Student: A phenylalanine on a strand, among leucines and alanines, marks this site on the UDP-3-O-[3-hydroxymyristoyl] glucosamine N-acyltransferase non-repeat region domain-containing protein from Marinobacter.

The target sequence is: MELTMTKRSYRLGDIASELGAELKGNPDTEINGLATLQAASPGQIAFLANPSYGRYLTETSASAVILSQSTADQCPTNVLLLDNPYLAMLA

The starting nanobody is: QVQLQESGGGLVQAGGSLRLSCAASGRISSIILTGWFRQAPGKEREFVAAILGRFALTNYADSVKGRFTISRDNAKNTVYLQMNSLKPEDTAVYYCAARVYLRGGETKNYWGQGTQVTVSS

Folding the sequences together gives this model.
């Protein structure tokens, strides 16, 4: 039990439920990290810190990406759908 | 109505520490995704750190890795940025931005007003 506390892994379906996001993909995908889209690797969920990084959607190695519905079809991996997913766009 | 309130900024000497807080108030259920950003005079706002909900899923800009830690107190709807080993180049206004789950079932994104961090040499 305690050994797993230093290497946390979450089920993608559970993340989607907590976020209130619609999941397109495999809910059993394991997620163990968070990254920006351009820097993401397998096992990570990615977000866009800046909307200009949207061009990395087709290249990403992320296991899941937080996106709006309008950009979801370009993503080669699992998608969590949220309206206005870009924190930087809120400024 | 929801507000994000940053606190904990101030003046500190290089090598010192500060802890910033981002508290959400209003008709909210929880903070879902929080990011810290900073803006120095004459520069563009840059990403610092993010935490995804109540999960231990965090990310940091390369310039702050190993020195800054983002964390969350789930009981208080508050996200913290612990800043250690501060350098003069960390001087900036620090903003939190968060996606919150409202009590009416909706999610929305908000920015705080910013808190000044000044690191003197």

How do they meet?

Tutor: That phenylalanine, target F47, lies against binder A50 and the binder's own F47, with each chain numbered sequentially rather than by an antibody scheme. CDR2 also covers target Y10, E18, L19 and L34, while CDR1, CDR3 and the framework meet the target's L82 to L90 loop. All structures and outcomes here are computed from models of the interface, not measured.

Student: What does F55W+N59L do?

Tutor: It is predicted to destabilize the complex. In CDR2, F55 rests against target Y10, I15 and E18, and N59 hydrogen-bonds to the backbone of target L34. Tryptophan adds bulk and leucine cannot make that bond, but the design has no reliable pose to show which matters.

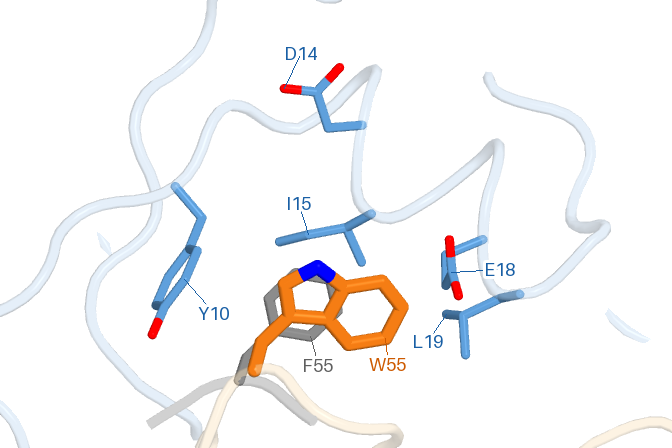
F55W near target Y10, I15 and E18, with the old side chain gray, the new one orange and target residues blue. In every panel, a dashed line is a polar contact in that particular model; the text goes by what most predictions agree on, which may be fewer bonds.

Student: And A50S+R54H+Y110F?

Tutor: That comes out behind in the prediction. H54 trades arginine's salt bridge with target E18 for a hydrogen bond, and S50 gives up alanine's packing on target F47. Either could contribute, while binder position 110 makes no lasting contact in either form.

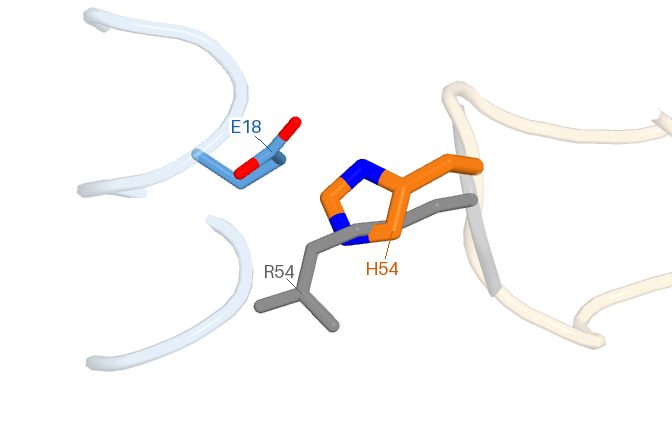
R54H beside target E18.

Student: How does A56D+N59P fare?

Tutor: Predicted affinity decreases. D56 gains a salt bridge with target R8, but P59 loses the hydrogen bond to target L34 and the contact with A35. The pose shifts, and binder A50 leaves target F47, so the new charge pair apparently cannot offset what is lost.

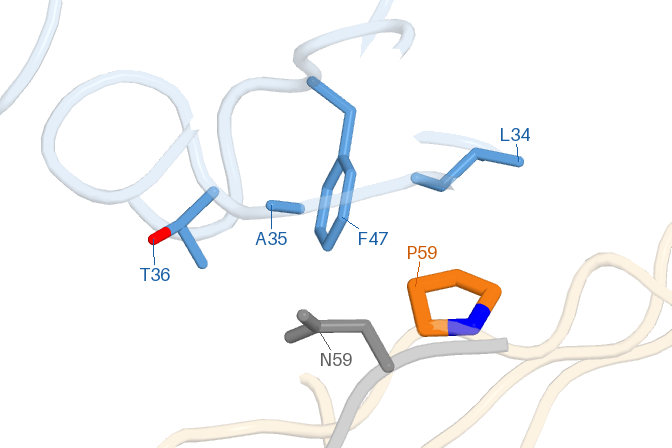
N59P near target L34, A35 and F47.

Student: What about G35Y+L52A+R99G?

Tutor: The modelled interaction gets weaker. Y35 in CDR1 reaches target F47 and L87, but shortening binder L52 sacrifices target L19 and I45. In CDR3, G99 loses arginine's packing on target L82 and its hydrogen bonds to the D83 and N84 backbone. The trimming probably outweighs the added ring.

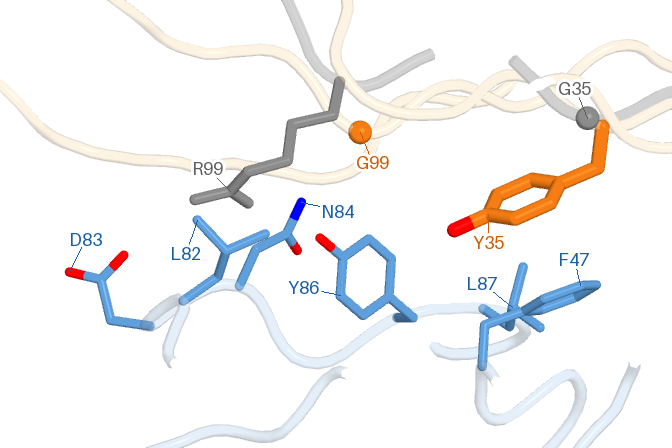
R99G and G35Y with target F47, L82, D83, N84 and L87.

Student: What happens with L52D+R54H+R99V?

Tutor: A large predicted loss, with no dependable pose. Aspartate puts a charge where leucine meets target L19, L34 and I45, and burying a charge is generally costly. Both arginines and their polar contacts also go, so the blame cannot be assigned.

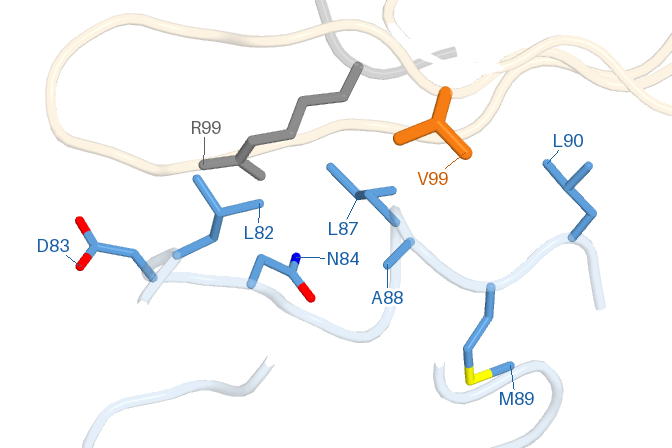
R99V near target L82, D83 and N84.

Student: And A50D+I51V?

Tutor: It falls far behind in the prediction, and the binder cannot be placed with confidence. Binder I51 only grazes target L34, whereas A50 sits against target F47. A carboxylate facing that ring seems the likelier problem.

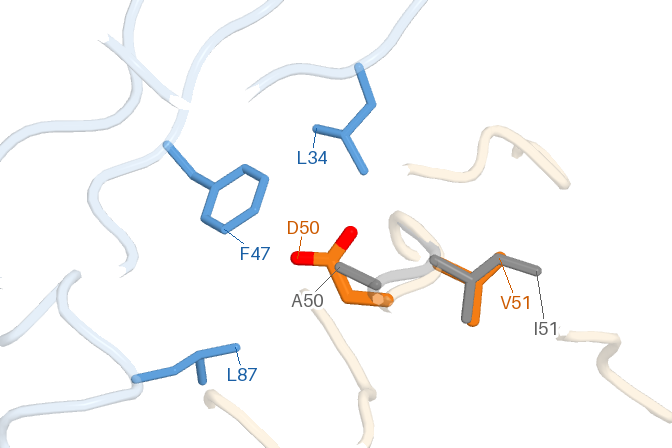
A50D and I51V laid onto the earlier design's pose, near target L34, F47 and L87.

Student: What does L52Y+T58F give?

Tutor: Predicted affinity drops sharply. Two aromatic rings enter CDR2, one replacing the leucine against target L19, L34 and I45, the other a threonine that hardly reaches L34. Crowding is plausible, though there is no trustworthy pose to confirm it.

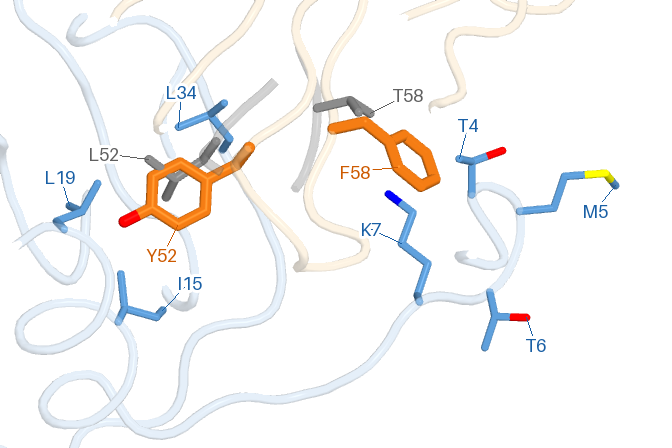
L52Y and T58F with target M5, T6, I15, L19 and L34.

Student: How about I32F+F55N?

Tutor: The modelled interaction gets much weaker, leaving the pose uncertain. I32 in CDR1 touches target L19, where a ring may fit poorly. Asparagine at binder position 55 may also offer target Y10 and I15 too little nonpolar surface.

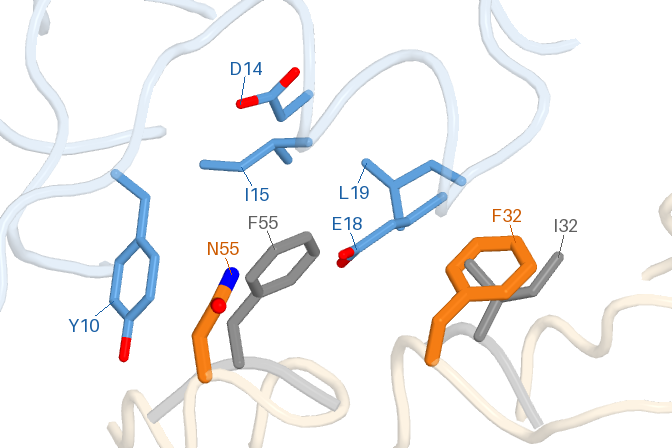
F55N and I32F near target Y10, I15, E18 and L19.

Student: And R54T+F55L+Y101R?

Tutor: This is a predicted gain, and it replaces the starting design as the running best. T54 exchanges the salt bridge with target E18 for hydrogen bonds, one involving backbone. L55 keeps phenylalanine's contacts with target Y10, I15 and E18. In CDR3, where Y101 has no stable partner, R101 hydrogen-bonds to the backbone of target L19 and G20. The new bonds may explain the gain, but no substitution is isolated.

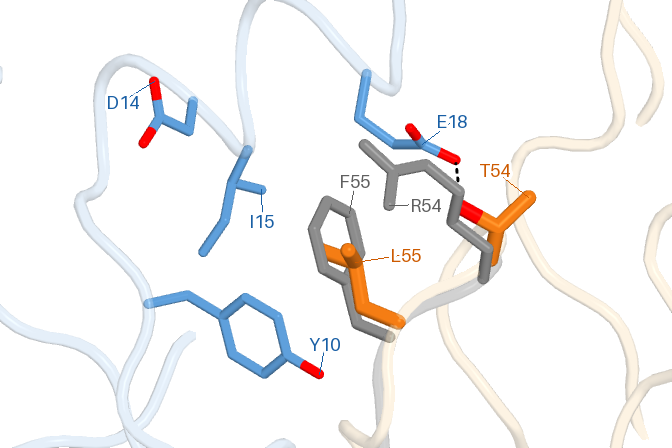
F55L and R54T beside target Y10, I15 and E18.

Student: From there, what does A97R+R101P do?

Tutor: It is predicted to destabilize the complex greatly. R97 gains a hydrogen bond to the backbone of target L87, but P101, having no donor, lets go of target L19 and G20. Binder I32 and L52 also lose contacts, suggesting the disturbance spreads beyond CDR3.

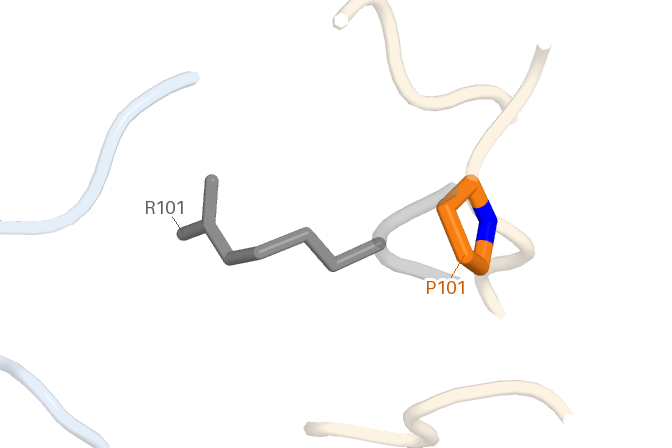
R101P, with the old binder laid onto the new pose and no target residue close enough to draw.

Student: What about T54I+L57F?

Tutor: Predicted affinity decreases steeply. I54 still touches target E18 but makes neither of threonine's hydrogen bonds. F57 retains leucine's contacts with target Y10 and I31 to G33, yet misses I15. I suspect both lost polar pairing and a poorer fit.

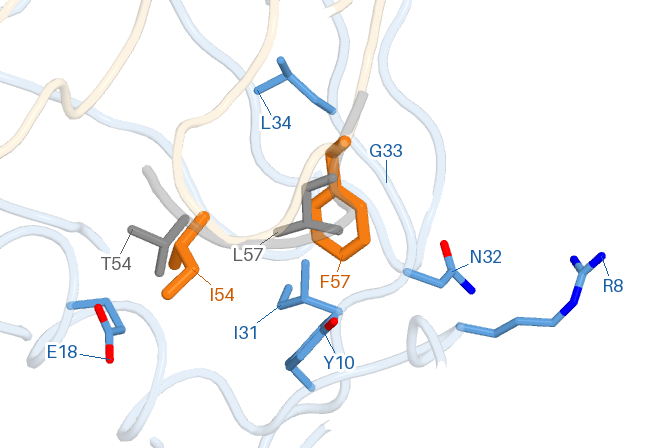
L57F and T54I with target Y10, E18, I31, N32 and G33.

Student: And N59L+R99L?

Tutor: That comes out far ahead in the prediction and becomes the running best. L59 gives up the hydrogen bond to target L34, keeps packing on L34 and A35, and adds F47. L99 replaces arginine's backbone bonds with packing along target N84, P85 and Y86, while binder T107 takes over bonding to D83 and N84. Leucines seem to suit these largely nonpolar surfaces. Since N59L also appears in a losing design with F55W, its value may depend on its partners.

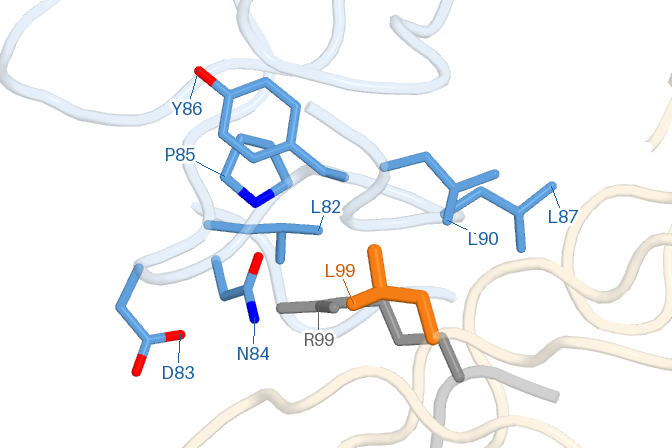
R99L along target D83, N84, P85 and Y86.

Student: How does I32L+L55K+L99F compare?

Tutor: It brings a predicted loss and a different pose. K55 forms a salt bridge with target E18 but abandons Y10 and I15, and binder L32 loses target L19. F99 meets target F47, I66 and L82 instead of N84 to Y86. These new contacts apparently fail to replace the old ones.

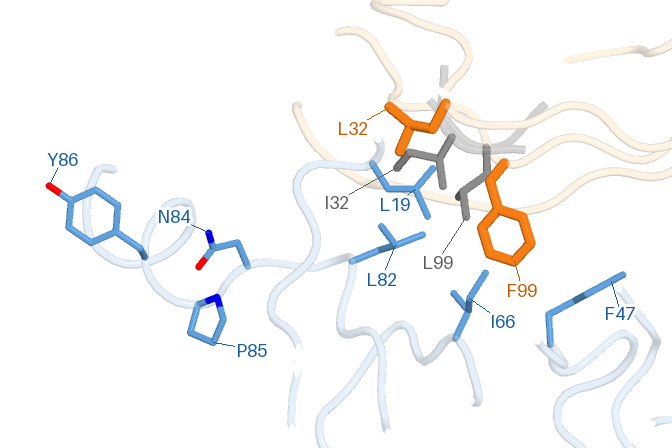
L99F and I32L with target L19, F47, I66 and L82.

Student: What does G35L+L99I change?

Tutor: Predicted affinity stays about level, so neither substitution is kept. L35 packs against target F47 and L87, where glycine only brushes L87, and I99 settles on target P85 and L87. Meanwhile binder L33 loses target L87 and binder W111 loses target A88, so packing seems merely redistributed.

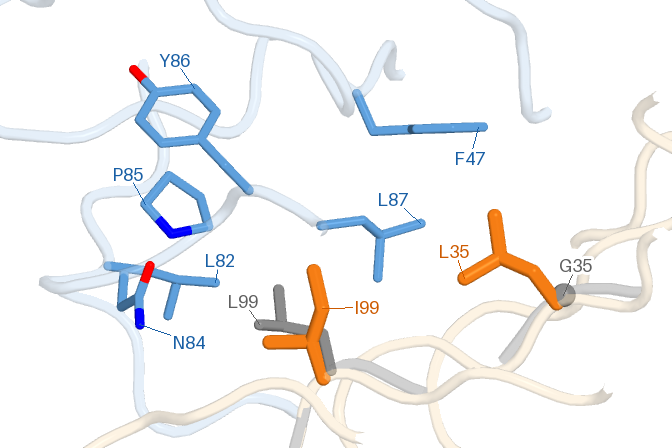
L99I and G35L near target F47, P85 and L87.

Student: And T34N+G53S?

Tutor: The prediction is essentially a tie, and the running best stands. Binder position 34 skims target L87 either way. S53 adds a hydrogen bond to target E18, but neighbouring T54 loses its backbone bond and packing there, which may cancel the benefit.

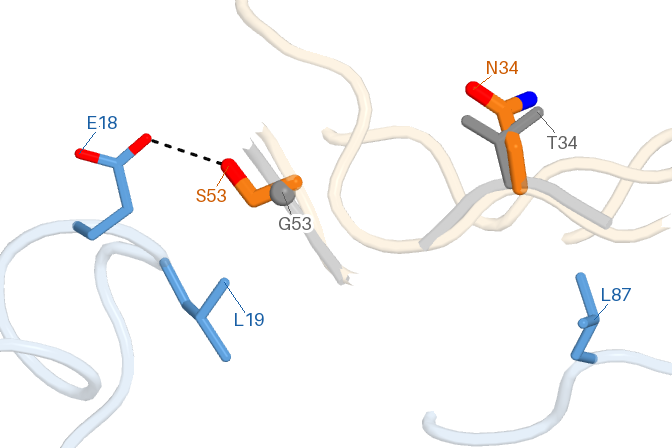
G53S and T34N with target E18, L19 and L87.

Student: What happens with I32Q+L55P?

Tutor: It is predicted to stabilize the complex, and both substitutions carry forward. Q32 preserves isoleucine's packing on target L19 and L82 and adds a hydrogen bond to the L19 backbone. P55 holds target Y10 and I15 but not E18, and binder L52 loses target L34 and I45, while the two F47 rings meet. The amide's bond or a stiffer CDR2 could be responsible.

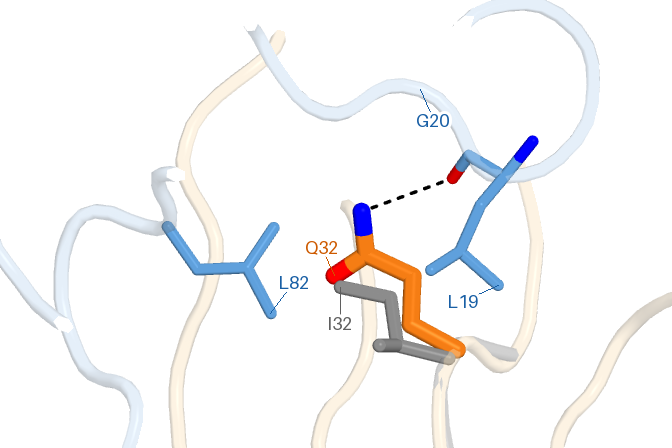
I32Q beside target L19, G20 and L82.

Student: And L33I+I51M?

Tutor: The modelled interaction gets far weaker. Binder L33 spans target F47 and L87, whereas I33 reaches only L87, and M51 loses isoleucine's faint touch on target L34. Binder Q32 stops packing on target L19 and L82, and the F47 rings part. Branching nearer the backbone may unsettle CDR1, though the methionine could also contribute.

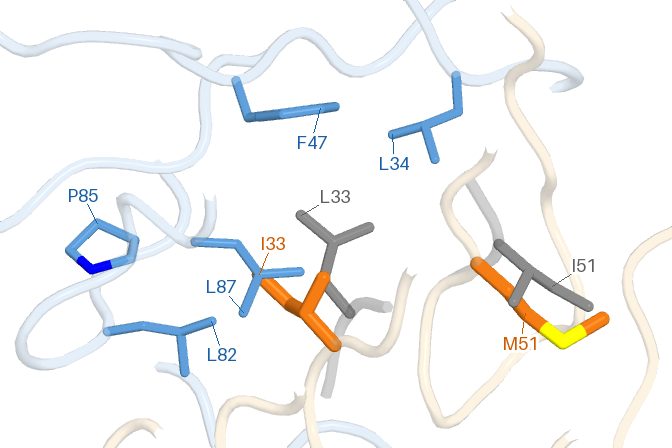
L33I and I51M near target L34, F47 and L87.

Student: Which design is best overall?

Tutor: The one carrying I32Q+R54T+F55P+N59L+R99L+Y101R. It comes out far ahead of the start in the prediction, with a confidently modelled interface.

Its sequence is: QVQLQESGGGLVQAGGSLRLSCAASGRISSIQLTGWFRQAPGKEREFVAAILGTPALTLYADSVKGRFTISRDNAKNTVYLQMNSLKPEDTAVYYCAALVRLRGGETKNYWGQGTQVTVSS

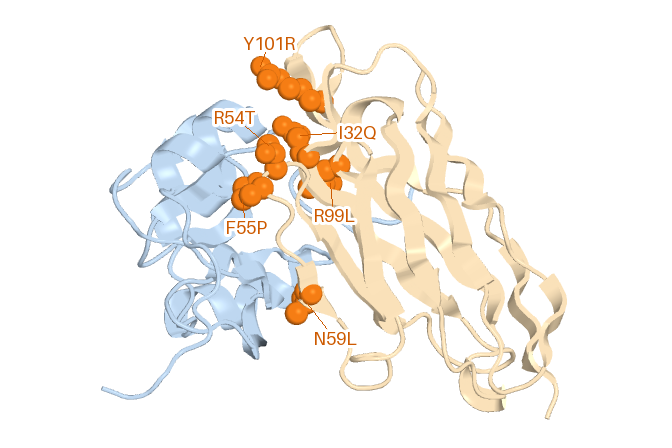
The whole final complex, with the target pale blue, the binder pale orange and side chains that differ from the start as orange spheres.

Student: So what does this target want from a binder?

Tutor: The predictions favor nonpolar cover for target F47, supplied by binder L33, F47, A50 and L59. They favor the same along target P85 to L90, from binder F37, A97, L99 and W111. Near the target helix and Y10, the preferred binder residues are leucines at 52 and 57 and a compact nonpolar residue, such as proline or leucine, at 55.

Around that packing, they favor neutral hydrogen bonds: binder T54 to target E18, binder Q32 to the target L19 backbone, and binder T107, N109 and W111 to the backbone of the target loop. Binder R101 is retained, though it has no steady contact in the final model.

They disfavor designs with aspartate at binder 50 or 52, new aromatic rings in CDR2, isoleucine at 33 or 54, or a salt bridge gained at the expense of packing. Because the substitutions come in groups, each of these preferences remains an inference.